# Fitting a nanobody to an anti-sigma factor antagonist

This site on an anti-sigma factor antagonist from Bacteroidota poses a problem of mixed chemistry. Its helices and loops place leucines and valines among small polar serines and charged side chains of both signs. A binder has to cover the nonpolar surface without stranding polar groups away from water.

Target sequence: MKYELEEQDKYTIITLKQEKVDSSIAPDIKSKLVKMHAEGVGNLVIDLADVKYMDSSGLSALLVGNRLFTEDGGDFILCNISDHVMKLINISQLDKVLSIVQNKEEAVDLVYMNELEREFKKENPDGE

Starting nanobody: EVQLVESGGGLVQAGGSLRLSCVASGIDVSRYVLAWYRQPPGNERDWVATISSKGTYYADSVKGRFTVSRDNAKNTLYLQMNSLEPEDTATYYCWDAENNIWGQGTLVTVSS

The two are predicted to dock like this:
């Protein structure tokens, strides 16, 4: 599977360089997400700008990543989603489970906002 | 390997109640994104309800009448269906979204 990584202090962006994300590459995506999480990546942004087609196998790989990163209190954010991929997510009604924004800039902003909120909660565990 | 087995379907009068079960093996139902779908006769499969670590979600057509829940000790997903209507007649499937695995389905028939 082809991809590009942008690694920063508070986040990593993985850009999938695949036009089709289906059963032929979904296992590889799943393995990469598991490996990144195991290597200590806390907040992950998935850039889908090049992805024109996805099926349920691809969607399942993203859901595995979503569980792994969010169970540890991190972010798992999708951006640059094509109309086709958005329809798949909506038909499956998973837009309520997945964090989706328009572009990378919004995804990065969301990571920083969530990191700030998490830091305030650690200092004030009872909440407000 | 993941397996899902639905049960609890049957014939029920309008206004009645029914509880569907989906027994899972190979996954821990407490942590996975799981869903109920239904397929009315001659129609496409429709989303009914989802349970995730973030909460529970329902289609507008069943909101207030159906409740999804899970029993971790029995590794089982439930769908409690109240105030059933003839339009609820369908084969009901549970779905493990993370593994993309479907059960075989259980038929619910609601007579008027």
């Amino acid at each position: 599977m082809k991809y590009e990584l942008e690694e920063q202090d508070k986040y990593t962006i993985i850009t999938l360089k695949q036009e089709k994300v289906d059963s032929s590459i979904a296992p590889d995506i799943k393995s990469k997400l598991v490996k990144m999480h195991a290597e200590g990546v806390g907040n992950l942004v998935i850039d889908l700008a090049d992805v024109k087609y996805m099926d349920s196998s691809g969607l399942s790989a993203l859901l595995v990543g979503n569980r792994l990163f969010t169970e540890d209190g991190g972010d798992f954010i999708l951006c640059n989603i094509s109309d086709h991929v958005m329809k798949l997510i909506n038909i499956s009604q998973l837009d309520k489970v997945l964090s989706i924004v328009q572009n990378k800039e919004e995804a990065v902003d969301l990571v920083y906002m969530n990191e700030l909120e998490r830091e305030f909660k650690k200092e004030n565990p009872d909440g407000e | 390997e993941v397996q899902l087995v639905e049960s609890g379907g049957g014939l029920v009068q309008a206004g009645g109640s029914l509880r569907l079960s989906c027994v899972a093996s190979g996954i821990d139902v407490s942590r996975y994104v799981l869903a109920w779908y239904r397929q009315p006769p001659g129609n496409e499969r429709d989303w009914v309800a989802t349970i995730s670590s973030k909460g529970t979600y329902y289609a507008d057509s069943v909101k207030g009448r159906f409740t999804v829940s899970r029993d971790n000790a029995k590794n089982t997903l439930y769908l409690q269906m109240n105030s059933l209507e003839p339009e609820d007649t369908a084969t009901y499937y549970c779905w493990d979204a993370e593994n993309n695995i479907w059960g075989q389905g259980t038929l619910v028939t609601v007579s008027s």

Every structure and binding effect described here was predicted by computer, not measured. Numbering runs sequentially along each chain rather than following an antibody scheme. Each mutant carried substitutions in the nanobody and was compared with the parent, the best design at that point.

## 1. V33->I and A97->T

In CDR1, the binder's V33 grazed target L94 and V97, while in CDR3 the backbone of A97 hydrogen-bonded to target S60. Enlarging both residues was predicted to be harmful. The mutant had no reliable docked pose. Crowding was a possible cause, but the two substitutions could not be separated.

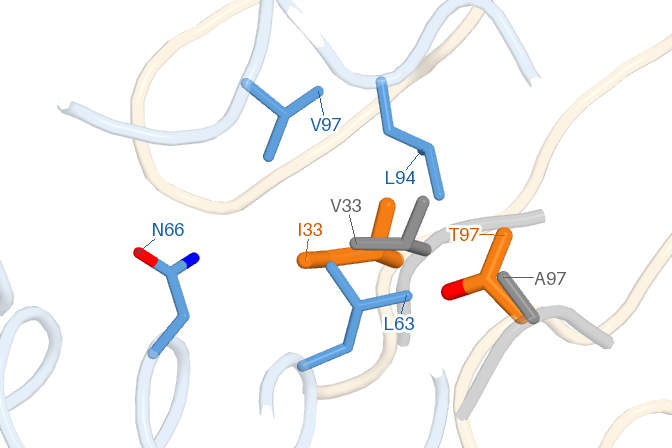
V33->I and A97->T near target L63, N66, L94 and V97, with old side chains gray, new ones orange and target residues blue. Here and below, any dashes link polar atoms that lie close in one sampled model; the text follows the consensus of the predictions, so the two can differ.

## 2. K54->S and E98->L

K54, in CDR2, donated a hydrogen bond to the backbone of target V97. E98, in CDR3, lay against target L63 and R67 and formed a salt bridge with the arginine. The mutant underperformed badly in silico and could not be placed with confidence. Serine is much shorter than lysine and leucine has no charge, so both polar links may have been lost.

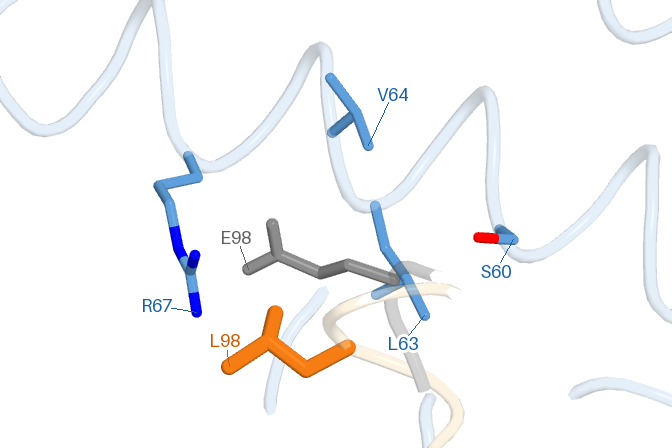
E98->L beside target S60, L63, V64 and R67.

## 3. E98->T

Threonine alone replaced the glutamate that touched target L63 and paired with R67. This was computed to be strongly unfavorable, leaving no trustworthy pose. A short, neutral side chain presumably could not replace the salt bridge.

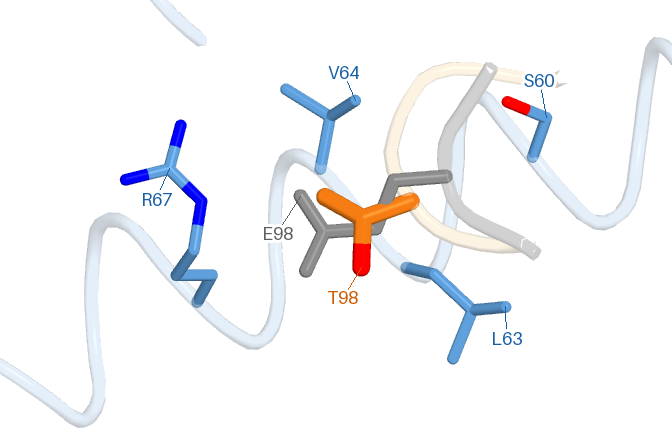
E98->T with target S60, L63, V64 and R67.

## 4. E98->D

Aspartate kept the negative charge facing target R67 but shortened the side chain by one methylene. It was predicted to be very harmful, and the binding mode became uncertain. Charge alone seemed insufficient: glutamate's length probably let it reach the arginine while resting on target L63.

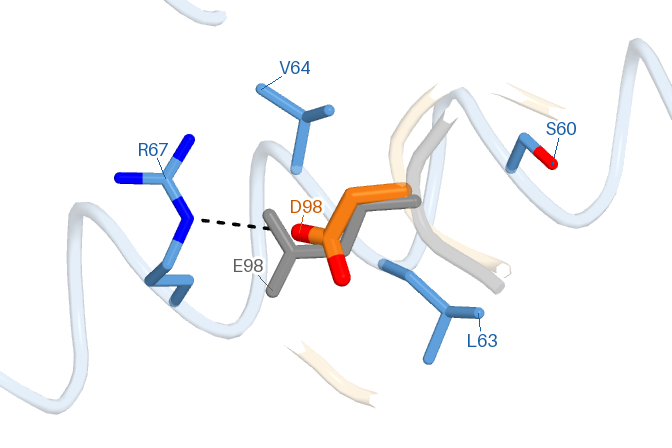
E98->D near target S60, L63, V64 and R67.

## 5. R31->E and V33->P

R31, in CDR1, formed a salt bridge with target E71 but sat close to the like charge of target R67. V33 lightly touched target L94 and V97. Together the substitutions were predicted to be harmless but no real help, so the parent was retained.

E31 made a backbone hydrogen bond with target R67, and P33 brushed target R67 and L94. The backbone hydrogen bond with target S60 passed from the binder's A97 to E98, and K54 lost its bond to target V97. Gains and losses may have cancelled.

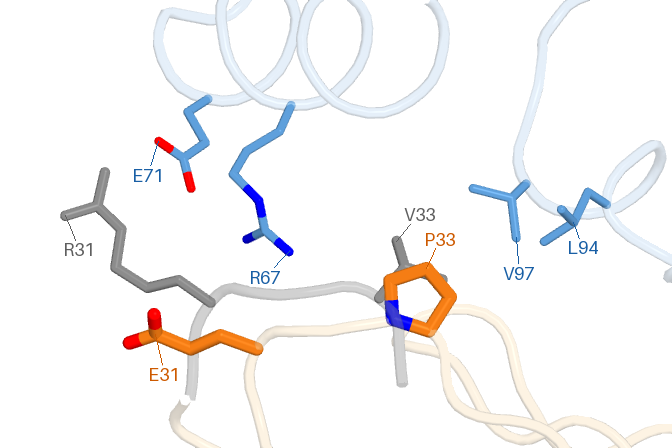
R31->E and V33->P among target R67, E71, L94 and V97.

## 6. E98->S

Serine put a small hydroxyl side chain in place of the glutamate that spanned target L63 and R67. In silico, the mutant fell far short of the parent and yielded no convincing complex. Like threonine, serine lacked both the charge and the reach that this position appeared to need.

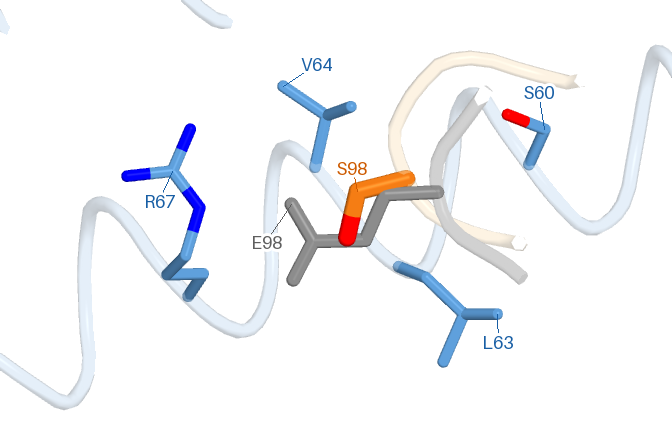
E98->S alongside target S60, L63, V64 and R67.

## 7. N99->D and N100->D

In CDR3, N99 only skimmed target S60, whereas N100 rested on target S56 and hydrogen-bonded to it. Converting both amides to acids was computed to be favorable, and this mutant became the parent.

D99 still skimmed target S60, D100 kept the hydrogen bond, and the binder's V33 now packed against target V97. A carboxylate may have been a better acceptor for the serine, although neither substitution was tested alone.

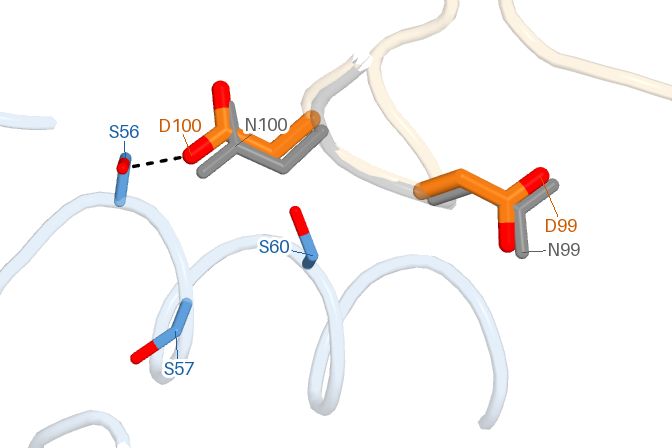
N99->D and N100->D near target S56, S57 and S60.

## 8. Y57->V and E98->D

The binder's Y57, in CDR2, leaned on target K96, and E98 still bridged to target R67. Shortening both was predicted to be severely harmful, with no dependable pose. E98->D had already done comparable damage alone, so little could be learned about the valine.

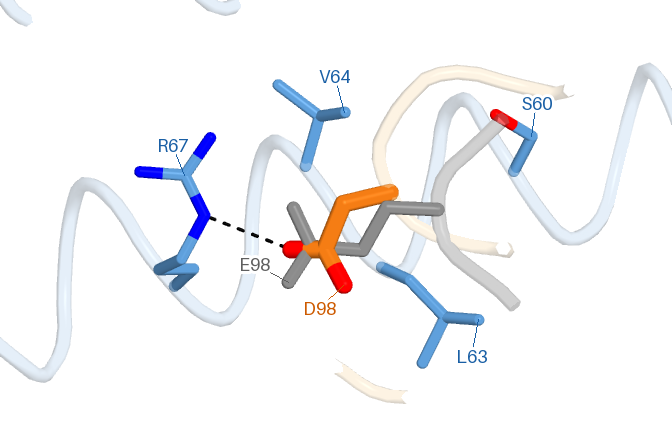
E98->D shown with target S60, L63, V64 and R67.

## 9. Y57->D

Here the aromatic ring lying against target K96 was exchanged for a small acid. The mutant outperformed the parent in silico and replaced it.

D57 formed a salt bridge with target K96, and the binder's K54 gained packing against target V97. Framework residue W47 lost contact with target K96, and A97 lost its backbone bond to target S60. Pairing with the lysine's charge apparently outweighed these losses.

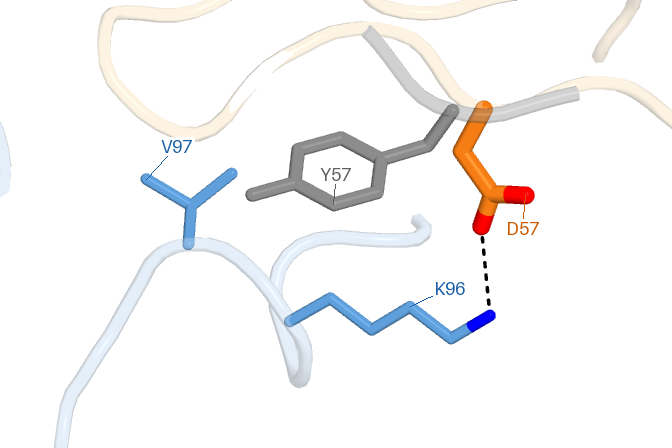
Y57->D beside target K96 and V97.

## 10. Y32->A and T50->E

Y32, in CDR1, both packed against target R67 and hydrogen-bonded to it. T50, in CDR2, made marginal contact with target Q93 and V97. The pair of substitutions was computed to be highly unfavorable, and the docking became unreliable. Removing the ring, forcing a charge next to a valine, or both could have been responsible.

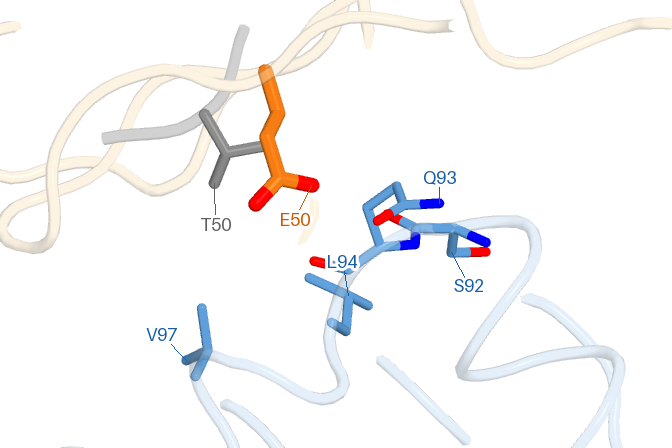
T50->E near target S92, Q93, L94 and V97.

## 11. T50->S and E98->L

This mutant trimmed a methyl group from T50, at the fringe of target Q93 and V97, and put leucine at the glutamate contacting target L63 and R67. It underperformed by a wide margin in silico, without a credible pose. Loss of the salt bridge was the likelier cause, given the other results at position 98.

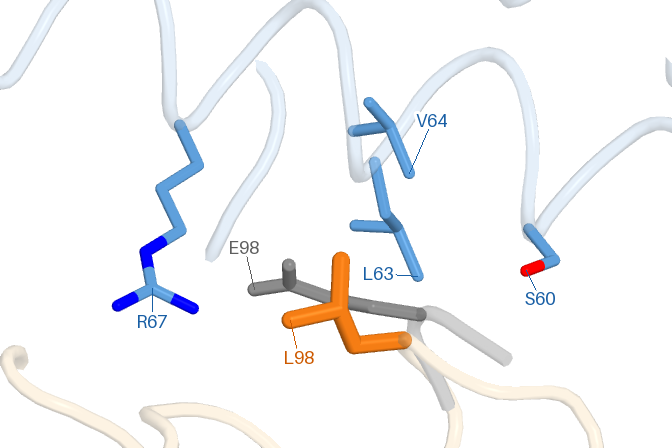
E98->L among target S60, L63, V64 and R67.

## 12. R31->Y and D100->L

R31 still lay between an attractive target E71 and a repulsive target R67, while D100 touched and hydrogen-bonded to target S56. Replacing both charges with neutral side chains was predicted to be helpful, and the mutant became the parent.

Y31 packed against target R67 and E71, and L100 covered target S56 and S60. Elsewhere, K54 gained a hydrogen bond to target S99, and E98 added a backbone bond to target S60 and contact with target V64. Relief of repulsion and broader packing were plausible reasons, but the credit could not be divided.

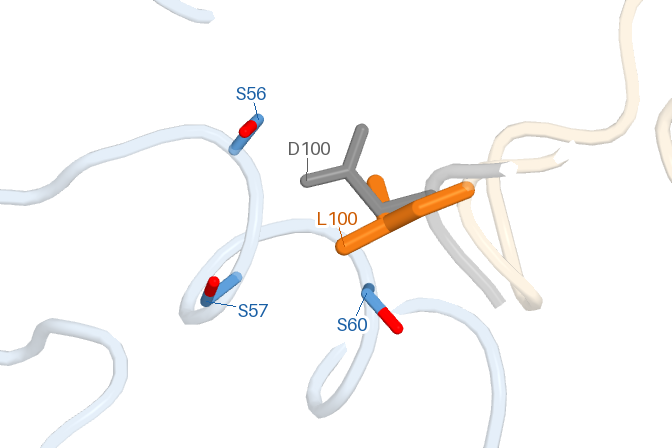
D100->L with target S56, S57 and S60.

## 13. V33->I

The binder's V33, now resting on target V97, was lengthened by one carbon. The computed effect was strongly unfavorable. I33 still packed against the same valine, so the contacts did not explain the drop; there may simply have been no room for a larger side chain.

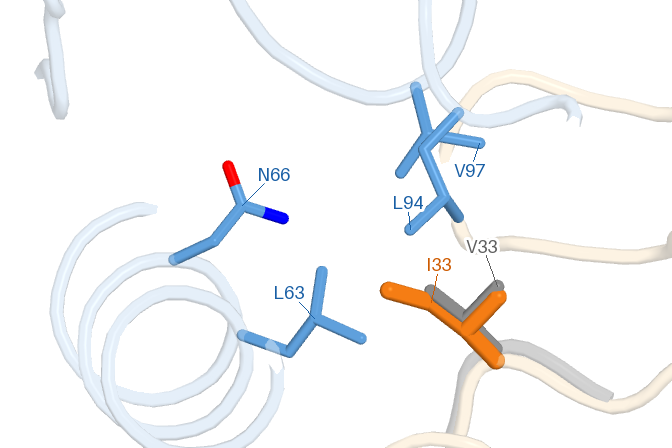
V33->I near target L63, N66, L94 and V97.

## 14. Y32->F and A97->V

Y32 held target R67 through packing and a hydrogen bond, and the binder's A97 lay just within reach of target S60 and L63. The mutant greatly underperformed the parent in silico.

F32 kept the packing but, lacking a hydroxyl, lost the bond. The new valine pressed against target L63 and L94. Either the missing bond or the added bulk could have been costly, and extra nonpolar contact did not compensate.

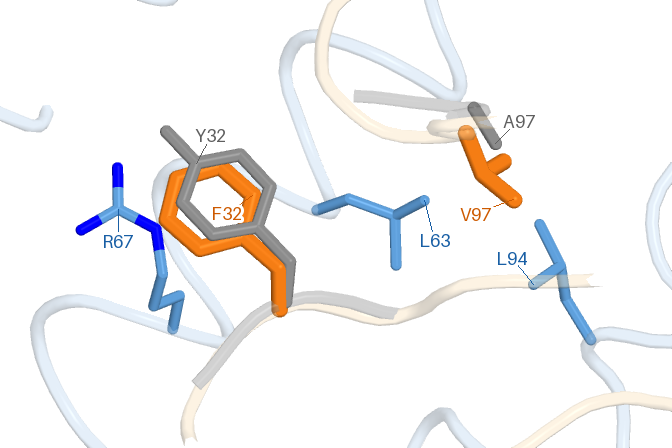
Y32->F and A97->V beside target L63, R67 and L94.

## 15. K54->D

K54 packed on target V97 and hydrogen-bonded to both its backbone and target S99. Reversing the charge was predicted to be very harmful, and no pose could be trusted. Aspartate is short and cannot donate a side-chain hydrogen bond to a backbone carbonyl, which probably left this loop without its anchor.

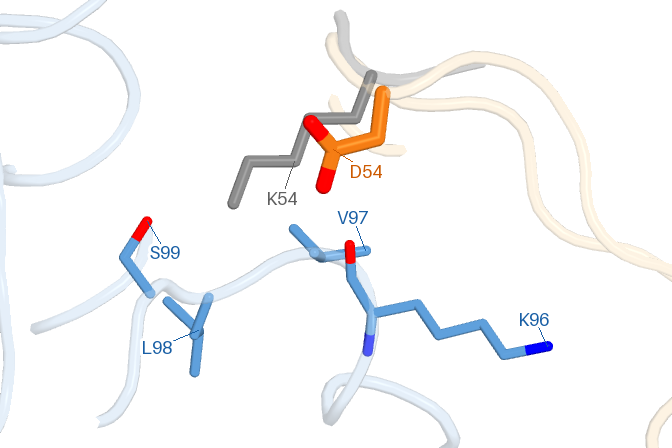
K54->D, laid onto the parent's pose, with target K96, V97, L98 and S99.

## 16. S52->A

S52, in CDR2, sat against target V97, and alanine removed only its hydroxyl. This was computed to be markedly unfavorable. A52 kept the contact, but the binder's K54 no longer packed on that valine. The hydroxyl may have helped shape CDR2 and position the lysine.

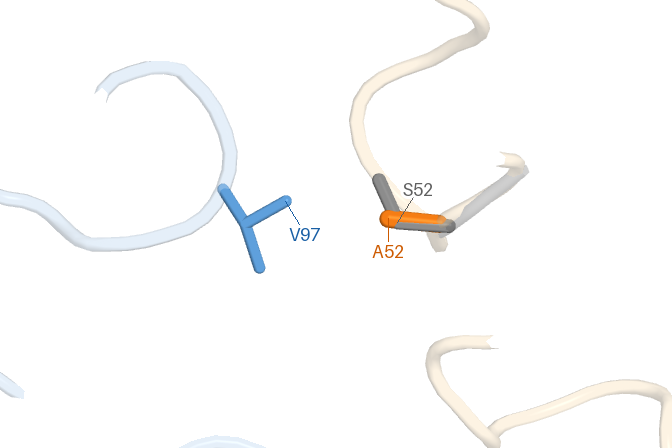
S52->A next to target V97.

## The resulting design

The best design was mutant 12, which differed from the start by R31->Y, Y57->D, N99->D and N100->L. It far outperformed the starting nanobody in silico, and its interface was predicted with confidence.

Final sequence: EVQLVESGGGLVQAGGSLRLSCVASGIDVSYYVLAWYRQPPGNERDWVATISSKGTDYADSVKGRFTVSRDNAKNTLYLQMNSLEPEDTATYYCWDAEDLIWGQGTLVTVSS

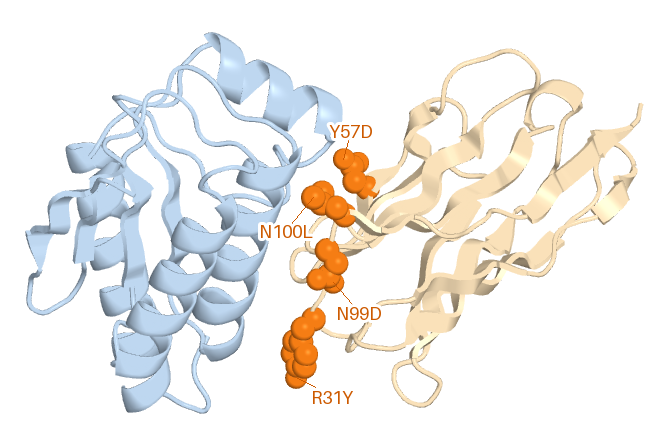
The final complex, with the target pale blue, the binder pale orange and side chains that differ from the start as orange spheres.

## What the target wants from a binder

On the helical side, the predictions favored glutamate at binder position 98, long enough to cover target L63 and V64 while pairing with R67. Tyrosines at binder positions 31 and 32 also packed against that arginine, with Y32 adding a hydrogen bond. Leucine at 100 covered target S56 and S60, although it, Y31 and D99 were each introduced only alongside another substitution.

On the loop side, the predictions favored an acid at binder position 57 to meet target K96, and lysine at 54 to donate hydrogen bonds to target V97 and S99. The binder's V33 and S52 fitted against target V97, and W47 rested on target Q93.

The models argued against shortening or neutralizing the binder's E98, making position 54 acidic, enlarging V33 or removing the hydroxyl of S52. Paired substitutions also suggested caution in altering Y32 or adding bulk at A97. Even a single carbon or oxygen could carry a large predicted cost.